# Mutating a minibinder against a Clostridium sigma subunit

The target was RNA polymerase subunit sigma from Clostridium sp. 26_22, possibly a single domain of it, and the binder was a 74-residue minibinder.

Target sequence: MCIYSEEVMEELVKKAKKGNKEAFTELIYEIRHDLYKIARCRLSCEDDIEDAVQETMIEAFKNIRKLNKEESYKKWIIKILVNKCNRIYNKNKNKNISFENLELDNTYSHSENYEELDNIDFYMILKDLNYDERMSLTLFYLEDYSIKEISKILKTNENTIKTRLKRGKNKIKNKFLKGIN

Starting design: SLAEAAVEAAREALESMSPEERERFLRRRQERAEEIEEDEDDDEDDDERRREDRFIDYVLFAIAALQRARQRRQ

Co-folded model of the target and the binder:
Amino acid sequence: MCIYSEEVMEELVKKAKKGNKEAFTELIYEIRHDLYKIARCRLSCEDDIEDAVQETMIEAFKNIRKLNKEESYKKWIIKILVNKCNRIYNKNKNKNISFENLELDNTYSHSENYEELDNIDFYMILKDLNYDERMSLTLFYLEDYSIKEISKILKTNENTIKTRLKRGKNKIKNKFLKGIN
Amino acid sequence: SLAEAAVEAAREALESMSPEERERFLRRRQERAEEIEEDEDDDEDDDERRREDRFIDYVLFAIAALQRARQRRQ
Repeated sequence: MCIYSEEVMEELVKKAKKGNKEAFTELIYEIRHDLYKIARCRLSCEDDIEDAVQETMIEAFKNIRKLNKEESYKKWIIKILVNKCNRIYNKNKNKNISFENLELDNTYSHSENYEELDNIDFYMILKDLNYDERMSLTLFYLEDYSIKEISKILKTNENTIKTRLKRGKNKIKNKFLKGIN
Repeated sequence: SLAEAAVEAAREALESMSPEERERFLRRRQERAEEIEEDEDDDEDDDERRREDRFIDYVLFAIAALQRARQRRQ
């Protein structure tokens, strides 16, 4: 969670709109973890995630003057990030399909994090879901956006968002409850 | 297991909240659950399904709250 109040964050946005790079850097730093979590919904490679966030920062700084409502800056940046992640995902999906599984295994996620779950995070719960479910659940539960806001961020109608949330929750529920055996 | 760790993390998140924060969290969770409310009365298993859905909502919202709190310290 951001340490600064919404008023302080909006003031950083106003300074960034005037070209203040330090204010913009501070703005991005305060939301960086949210950006990385959202990118992980689409991208599995840490280099691709870093590229998506970097490209988002560049585009956001160039265009922040066009942002009408400073209080909407985070949703606006997240929209940019989703677009960058989709672009990177599609570029890599079309590259060498025959080698796809071999190179993706370099980001191998058989992490020992499950052995010591002192710091379970949201991604561990979602990683076995498909992209649509992971993104919708992340925006709804972690980022606390309404169905209407998620619909606008993802350019997807509200009923589809509800279906994705329901389907994702059912998968998590089944995984949790079947572990009883 | 992942399920047991998730439940324990959720309990820790709620225990770390002041009574006022906990009340806001529980009220917010209920409001959010109503946004994705299902159609009523489509089968006889609805009570158990509702309890399971509320449990999953509780766990997910609690883990989100805990993760937010940990990030403030970085």

All structures and binding effects here were model predictions, so experiments might show otherwise.

The binder sat mainly on its third helix. Its Ile56, Val59, Leu60, Phe61, Ile63 and Ala64 covered a hydrophobic target surface that included Phe122, Ile125, Phe140, Tyr141, Leu142, Ile172 and Phe176. Alongside, binder Glu52 and Asp53 paired with target Lys173, and binder Asp57 with target Lys169. The second helix reached target Phe140, Asp144 and Ile147, while the first lay against target Ile120 and Phe176. Each mutant was compared with the parent sequence, meaning the best design up to that point.

## 1. L2I/D53A

Binder Leu2, in the first helix, rested on target Ile120 and Met124, and binder Asp53 formed a salt bridge with target Lys173. The short version for L2I/D53A: likely no change in predicted binding, so the parent stayed.

Ile2 only grazed the same partners and Ala53 lost the bridge, while the binder gained some packing elsewhere. Neither original contact seemed essential.

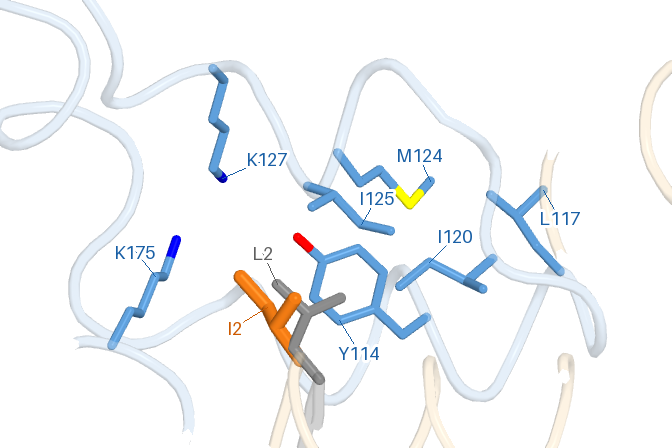
L2I near target Ile120 and Met124, with the old side chain gray, the new one orange and target residues blue. Each close-up shows one of several predicted models, with close polar atoms joined by dashes; some don't hold up in repeat predictions, and the text doesn't count them.

## 2. E8R/E37D/Q67E

Binder Glu8 and Glu37, in the first and second helices, had no lasting target contact. Third-helix Gln67 lay against target Asp121 and hydrogen-bonded to the Phe122 backbone. My read on the E8R/E37D/Q67E model: probably a gain in affinity. It became the parent sequence.

Glu67 kept the backbone bond and added a salt bridge to target Lys37. That pairing plausibly outweighed repulsion from target Asp121, although the mutation was not tested alone. Arg8 stayed off the target, and Asp37 brushed target Lys166.

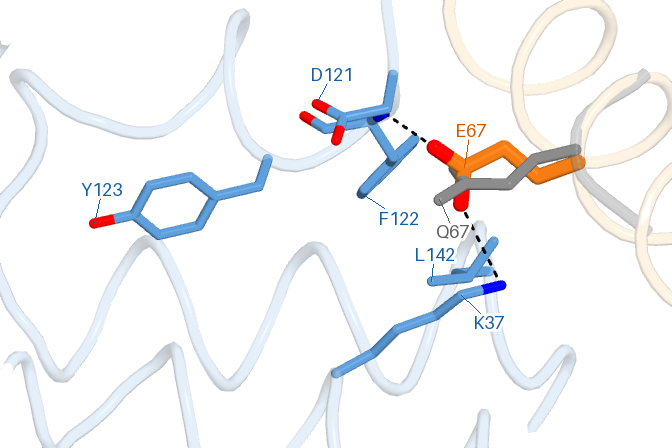
Q67E with target Lys37, Asp121 and Phe122.

## 3. A6V/D37T/E40V

Binder Ala6, in the first helix, sat against target Phe176, while Asp37 and loop residue Glu40 skimmed target Lys166. Set against the parent sequence, A6V/D37T/E40V was predicted to bind worse and was dropped.

Val6 additionally reached target Ile120, but Thr37, Val40 and the binder's Ile36 all lost touch with target Lys166. Removing acids beside that lysine may have cost more than valine added.

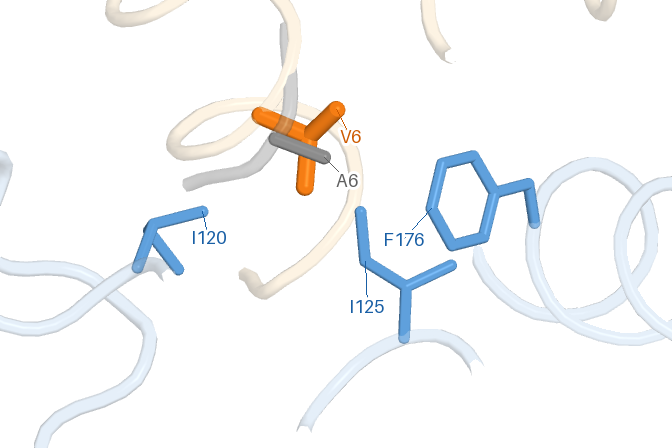
A6V with target Ile120, Ile125 and Phe176.

## 4. L2R/E35N/I56Q

Binder Leu2 touched target Ile120, and second-helix Glu35 touched target Phe140 and Ser146. Binder Ile56 nestled among target Lys169, Ile172, Lys173 and Phe176. When L2R/E35N/I56Q was modeled, the complex was greatly destabilized, and the parent was kept.

The mutant could not be placed reliably, leaving no contacts to read. A polar amide in Ile56's largely nonpolar site was a reasonable suspect, but the other mutations could have contributed.

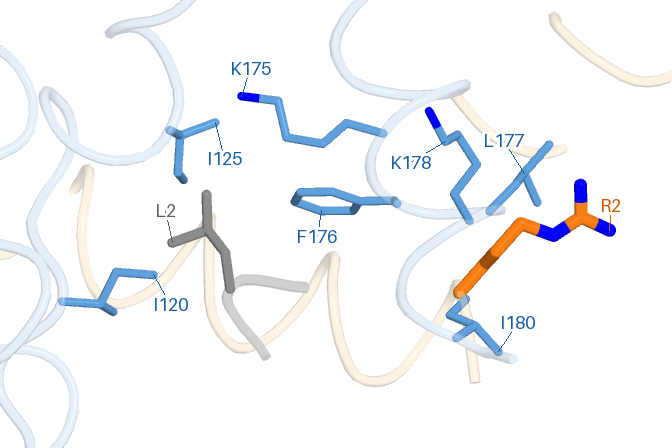
L2R laid onto the parent's pose, near target Ile120, Lys175 and Phe176.

## 5. E40R/D57E/L60Y

Binder Glu40 grazed target Lys166, and binder Asp57 bonded to target Tyr141 and Lys169. Binder Leu60 fitted between target Phe122, Ile125, Tyr141 and Ile172. Carrying E40R/D57E/L60Y, the modeled complex appeared far less stable than the parent's, and the mutant was discarded.

No dependable binding geometry emerged. Tyrosine may have overfilled the leucine's pocket, and the longer glutamate may have misaligned the neighboring polar bonds.

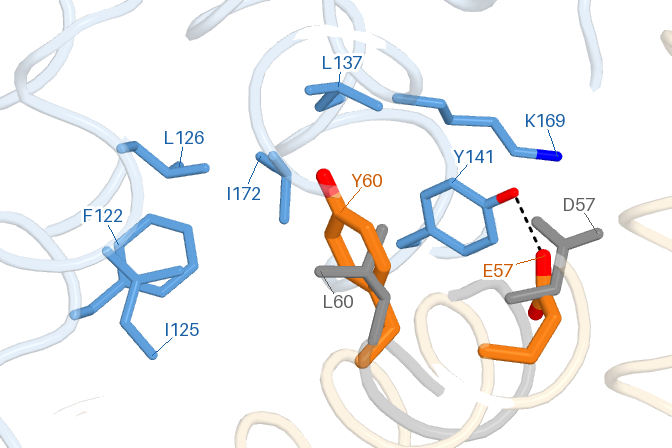
L60Y and D57E with target Phe122, Ile125, Tyr141, Lys169 and Ile172.

## 6. S1N/A64Q

The binder's terminal Ser1 lightly touched target Glu115 and Gly179, and third-helix Ala64 rested on target Phe122 and Leu142. S1N/A64Q in the binder: likely poorer predicted binding than the parent sequence, which was retained.

Asn1 brushed target Leu117. Gln64 hydrogen-bonded to the backbone of target Leu142 but gave up Phe122, possibly a poor exchange of hydrophobic packing for a polar bond.

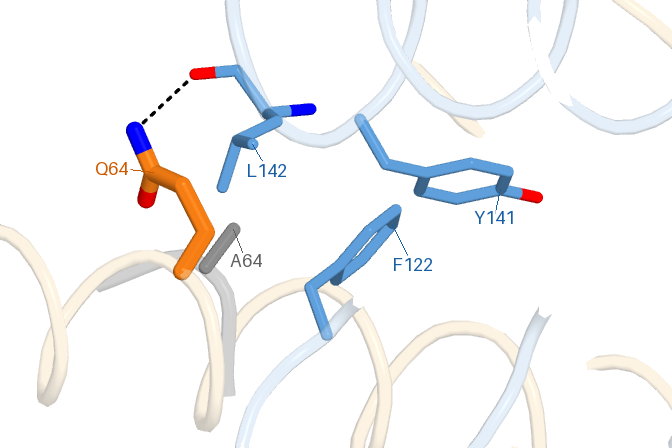
A64Q with target Phe122, Tyr141 and Leu142.

## 7. R11I/A64Q

Binder Arg11, in the first helix, had no regular target partner, while Ala64 touched target Phe122 and Leu142. In short, the prediction for R11I/A64Q was likely worse binding, and the parent stayed.

Ile11 remained off the interface, and Gln64 again traded target Phe122 for the Leu142 backbone bond. The repetition pointed toward glutamine as the liability in this parent.

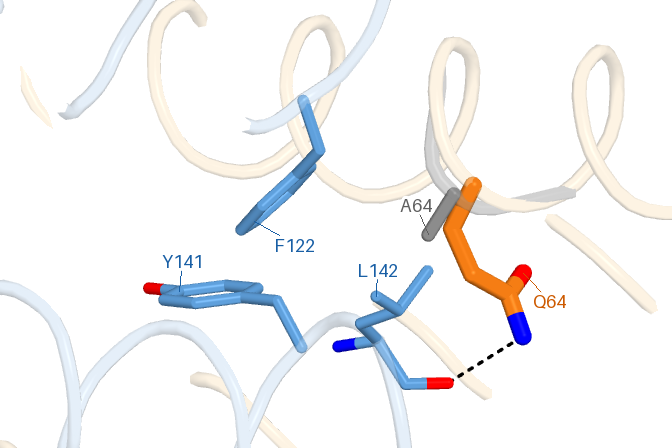
A64Q beside target Phe122, Tyr141 and Leu142.

## 8. A3G/A64Q

Binder Ala3, in the first helix, lay on target Phe176, and Ala64 on target Phe122 and Leu142. My read on A3G/A64Q: probably a loss in computed affinity. It was not carried forward.

Lacking a methyl group, Gly3 scarcely reached target Phe176, and Gln64 repeated its earlier trade. A new salt bridge from binder Glu38 to target Lys162 apparently did not compensate.

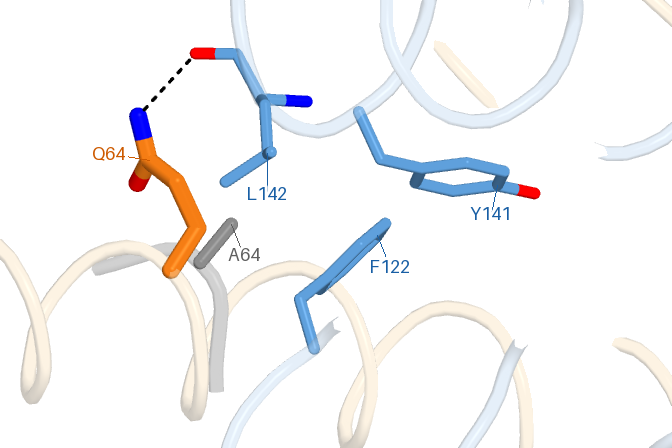
A64Q and the target's Phe122, Tyr141 and Leu142.

## 9. E35I/E40K

Binder Glu35 leaned on target Phe140 and Ser146, and Glu40 skimmed target Lys166. The predicted binding of E35I/E40K was judged worse than that of the parent sequence, which stood.

Ile35 only grazed target Ile147, Lys40 found no partner, and binder Ile56 lost target Ile172. Looser packing and a positive charge near target lysines were both plausible causes.

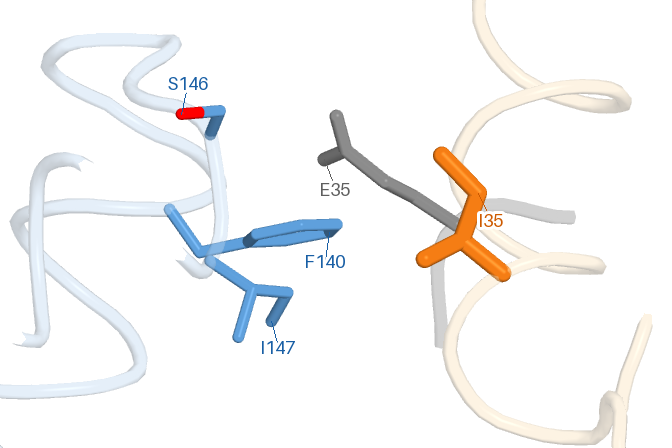
E35I with target Phe140, Ser146 and Ile147.

## 10. S1V/A3G/E52R

Binder Ser1 brushed target Glu115 and Gly179, Ala3 met target Phe176, and third-helix Glu52 lay along target Lys173 and Leu177. When S1V/A3G/E52R was modeled, the complex was destabilized, so it was set aside.

Val1 and Gly3 made only glancing contacts. Arg52 lost target Leu177 and stayed against Lys173, where its positive charge was probably unfavorable.

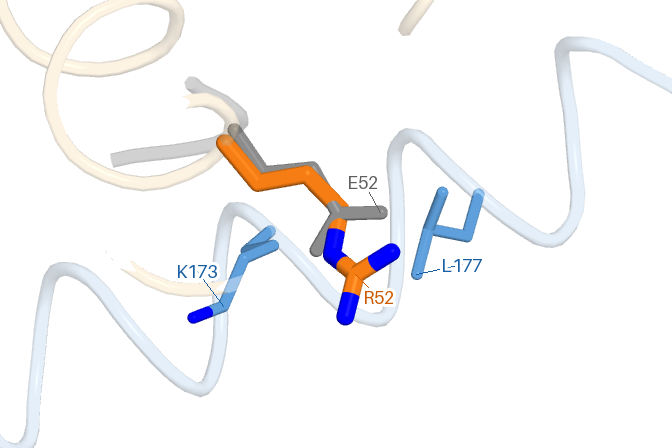
E52R with target Lys173 and Leu177.

## 11. Q30L/E38K

Neither binder Gln30, in the second helix, nor Glu38, in the following loop, held a steady target contact in this parent. Carrying Q30L/E38K, the modeled complex appeared more stable, and the mutant became the parent sequence.

Neither new side chain engaged the target. Instead, binder Arg29 paired with target Asp144, binder Asp37 paired with target Lys169, and binder Ala33 settled on target Phe140, whose backbone bond to binder Arg32 was lost. The benefit seemed indirect, perhaps from a better-seated second helix, and could not be assigned to either mutation.

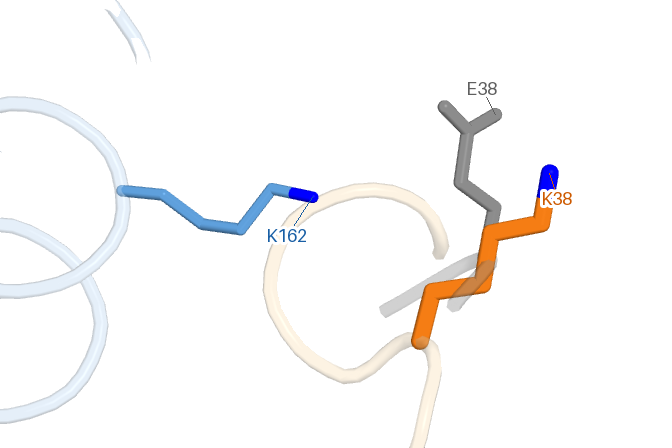
E38K with target Lys162.

## 12. D37E/I63V/E67V

Binder Asp37 paired with target Lys169, and third-helix Ile63 covered target Ile120, Asp121, Phe122 and Ile125. Binder Glu67 bonded to target Lys37 and the Phe122 backbone. D37E/I63V/E67V in the binder: expected to bind more poorly than the parent sequence, which was kept.

Glu37 preserved its bridge, but the smaller Val63 reached only target Phe122 and Ile125. Val67 still touched target Lys37 but made neither polar bond. The valines therefore seemed the likelier cause.

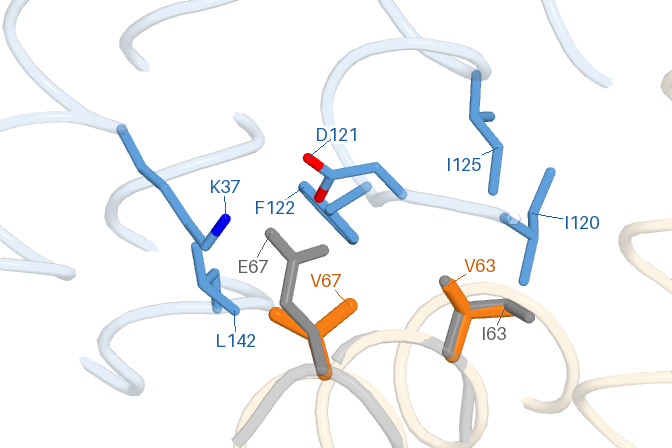
E67V and I63V with target Lys37, Asp121, Phe122 and Ile125.

## 13. E35M/L60R/I63F

Binder Glu35 now rested on target Ile147, while Leu60 and Ile63 shared the patch around target Phe122 and Ile125. The short version for E35M/L60R/I63F: much worse predicted binding. The parent stayed.

The model found no trustworthy placement. Burying arginine's charge in a hydrophobic pocket was probably costly, and phenylalanine may have added crowding.

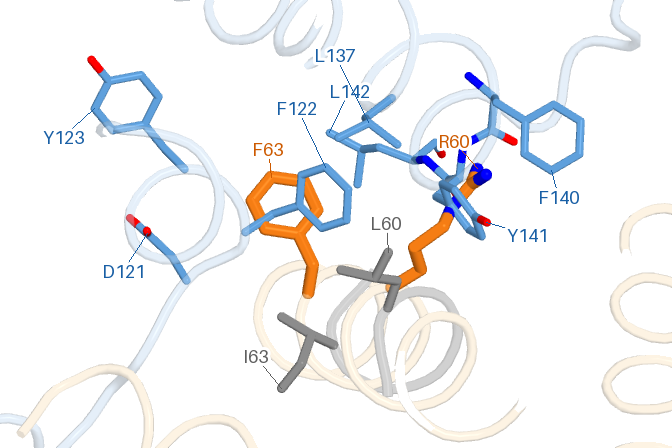
I63F and L60R laid onto the parent's pose, near target Phe122, Tyr141 and Leu142.

## 14. R49K/E52Q/A64F

In the binder's third helix, Arg49 grazed target Lys173, Glu52 lay along target Lys173 and Leu177, and Ala64 met target Phe122 and Leu142. My read on R49K/E52Q/A64F: probably a loss in modeled affinity, so it was dropped.

Lys49 and Gln52 kept those contacts, and Phe64 added target Tyr141, so the contacts did not explain the result. Extra bulk at 64 or lost charge at 52 might have mattered.

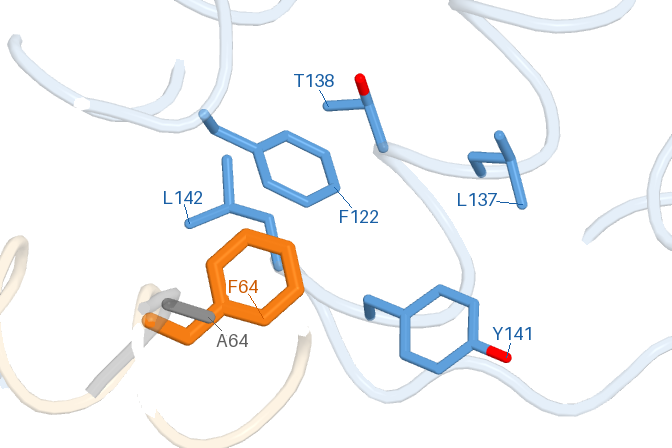
A64F with target Phe122, Tyr141 and Leu142.

## 15. I56M/E67D/R70Y

Binder Ile56 sat against target Ile172, Lys173 and Phe176. Farther along the helix, Glu67 bonded to target Lys37 and the Phe122 backbone, and Arg70 to the backbone of target Ile120. Against the parent sequence, I56M/E67D/R70Y was predicted to bind far worse and was discarded.

The binder shifted. Met56 touched target Lys169 and Ile172 but lost Lys173 and Phe176, while Asp67 and Tyr70 held no steady contact. Disturbing anchors at both ends of the helix probably unseated it.

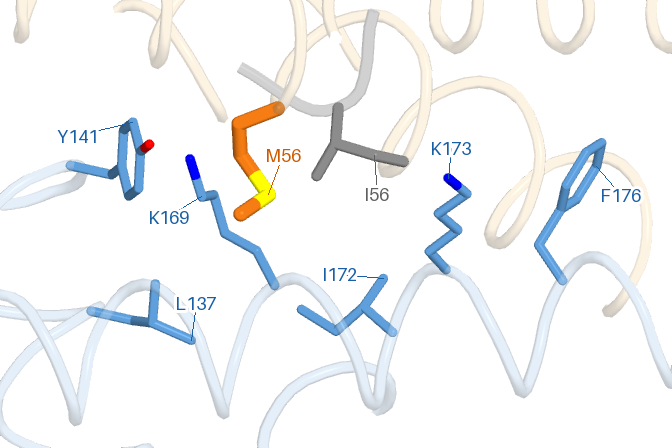
I56M with target Lys169, Ile172, Lys173 and Phe176.

## 16. S1N/A64Q

This pair recurred on the parent carrying Q30L/E38K, where binder Ser1 had no stable partner and Ala64 still touched target Phe122 and Leu142. When S1N/A64Q was modeled here, the complex was essentially unaffected, and the parent remained.

Asn1 brushed target Gly179. Gln64 again lost target Phe122, but now hydrogen-bonded to target Asp144 and the Tyr141 and Leu142 backbones. This better-satisfied amide may have repaid the lost packing.

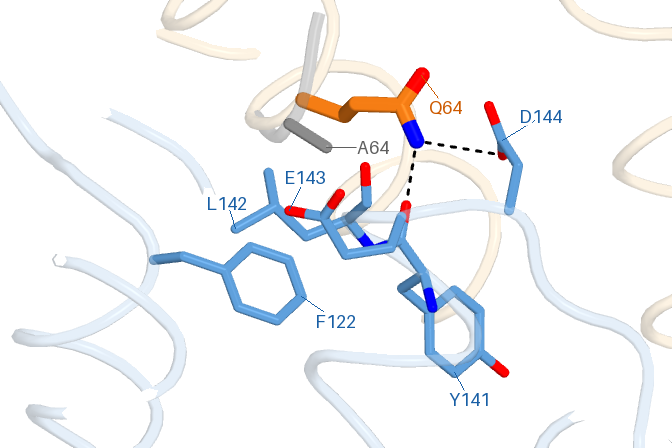
A64Q with target Phe122, Tyr141, Leu142 and Asp144.

## 17. A3G/S16A

In the binder's first helix, Ala3 rested on target Phe176, and Ser16 had no lasting contact. Carrying A3G/S16A, the modeled complex appeared about as stable as the parent's, so the mutations were not adopted.

Gly3 only skimmed target Phe176, and Ala16 stayed clear. Binder Glu52 gained a salt bridge to target Lys173 while binder Ala64 lost target Phe122, changes that may have balanced out.

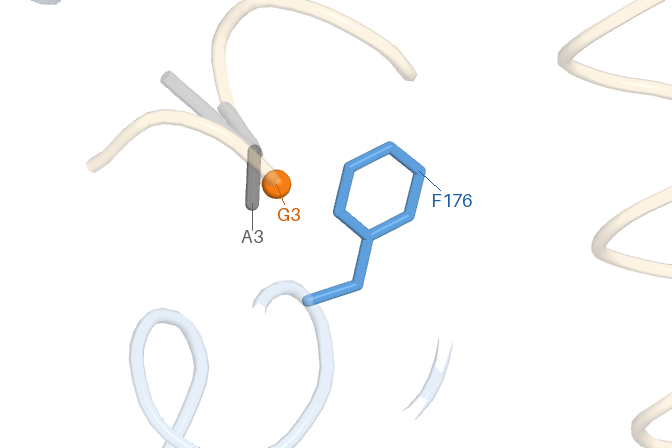
A3G with target Phe176.

## The resulting design

The best design was mutant 11, carrying E8R/Q30L/E37D/E38K/Q67E relative to the start. It was predicted to bind far better than the starting design, with a confidently modeled interface.

Final sequence: SLAEAAVRAAREALESMSPEERERFLRRRLERAEEIDKDEDDDEDDDERRREDRFIDYVLFAIAALERARQRRQ

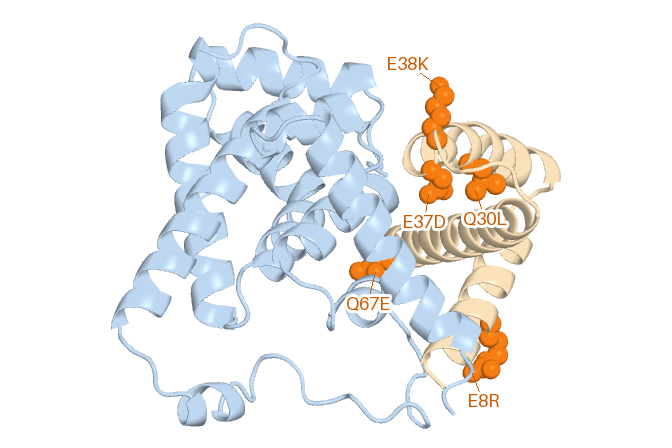
The whole final complex, with the target pale blue, the binder pale orange and side chains that differ from the start as orange spheres.

## What this target wants from a binder

The predictions favored a hydrophobic third-helix face, with aliphatic Ile56, Leu60 and Ile63 against target Phe122, Ile125, Tyr141, Ile172 and Phe176. Every large predicted loss included a mutation at binder position 56 or 60, though always with others. Alanine suited position 64, where glutamine mutants at best broke even and the phenylalanine mutant fared worse.

Around that core, the models favored binder acids facing target lysines: Glu67 with Lys37, Asp37 and Asp57 with Lys169, and Glu52 beside Lys173. Binder Arg29 and Arg32 complemented target Asp144. Binder positions 2, 3 and 53 tolerated some substitution, and mutations outside the interface could apparently help indirectly.

The predictions argued against polar, charged or oversized residues in the core, against shortening or neutralizing binder Glu67, and against removing or reversing the charge at binder positions 40 and 52.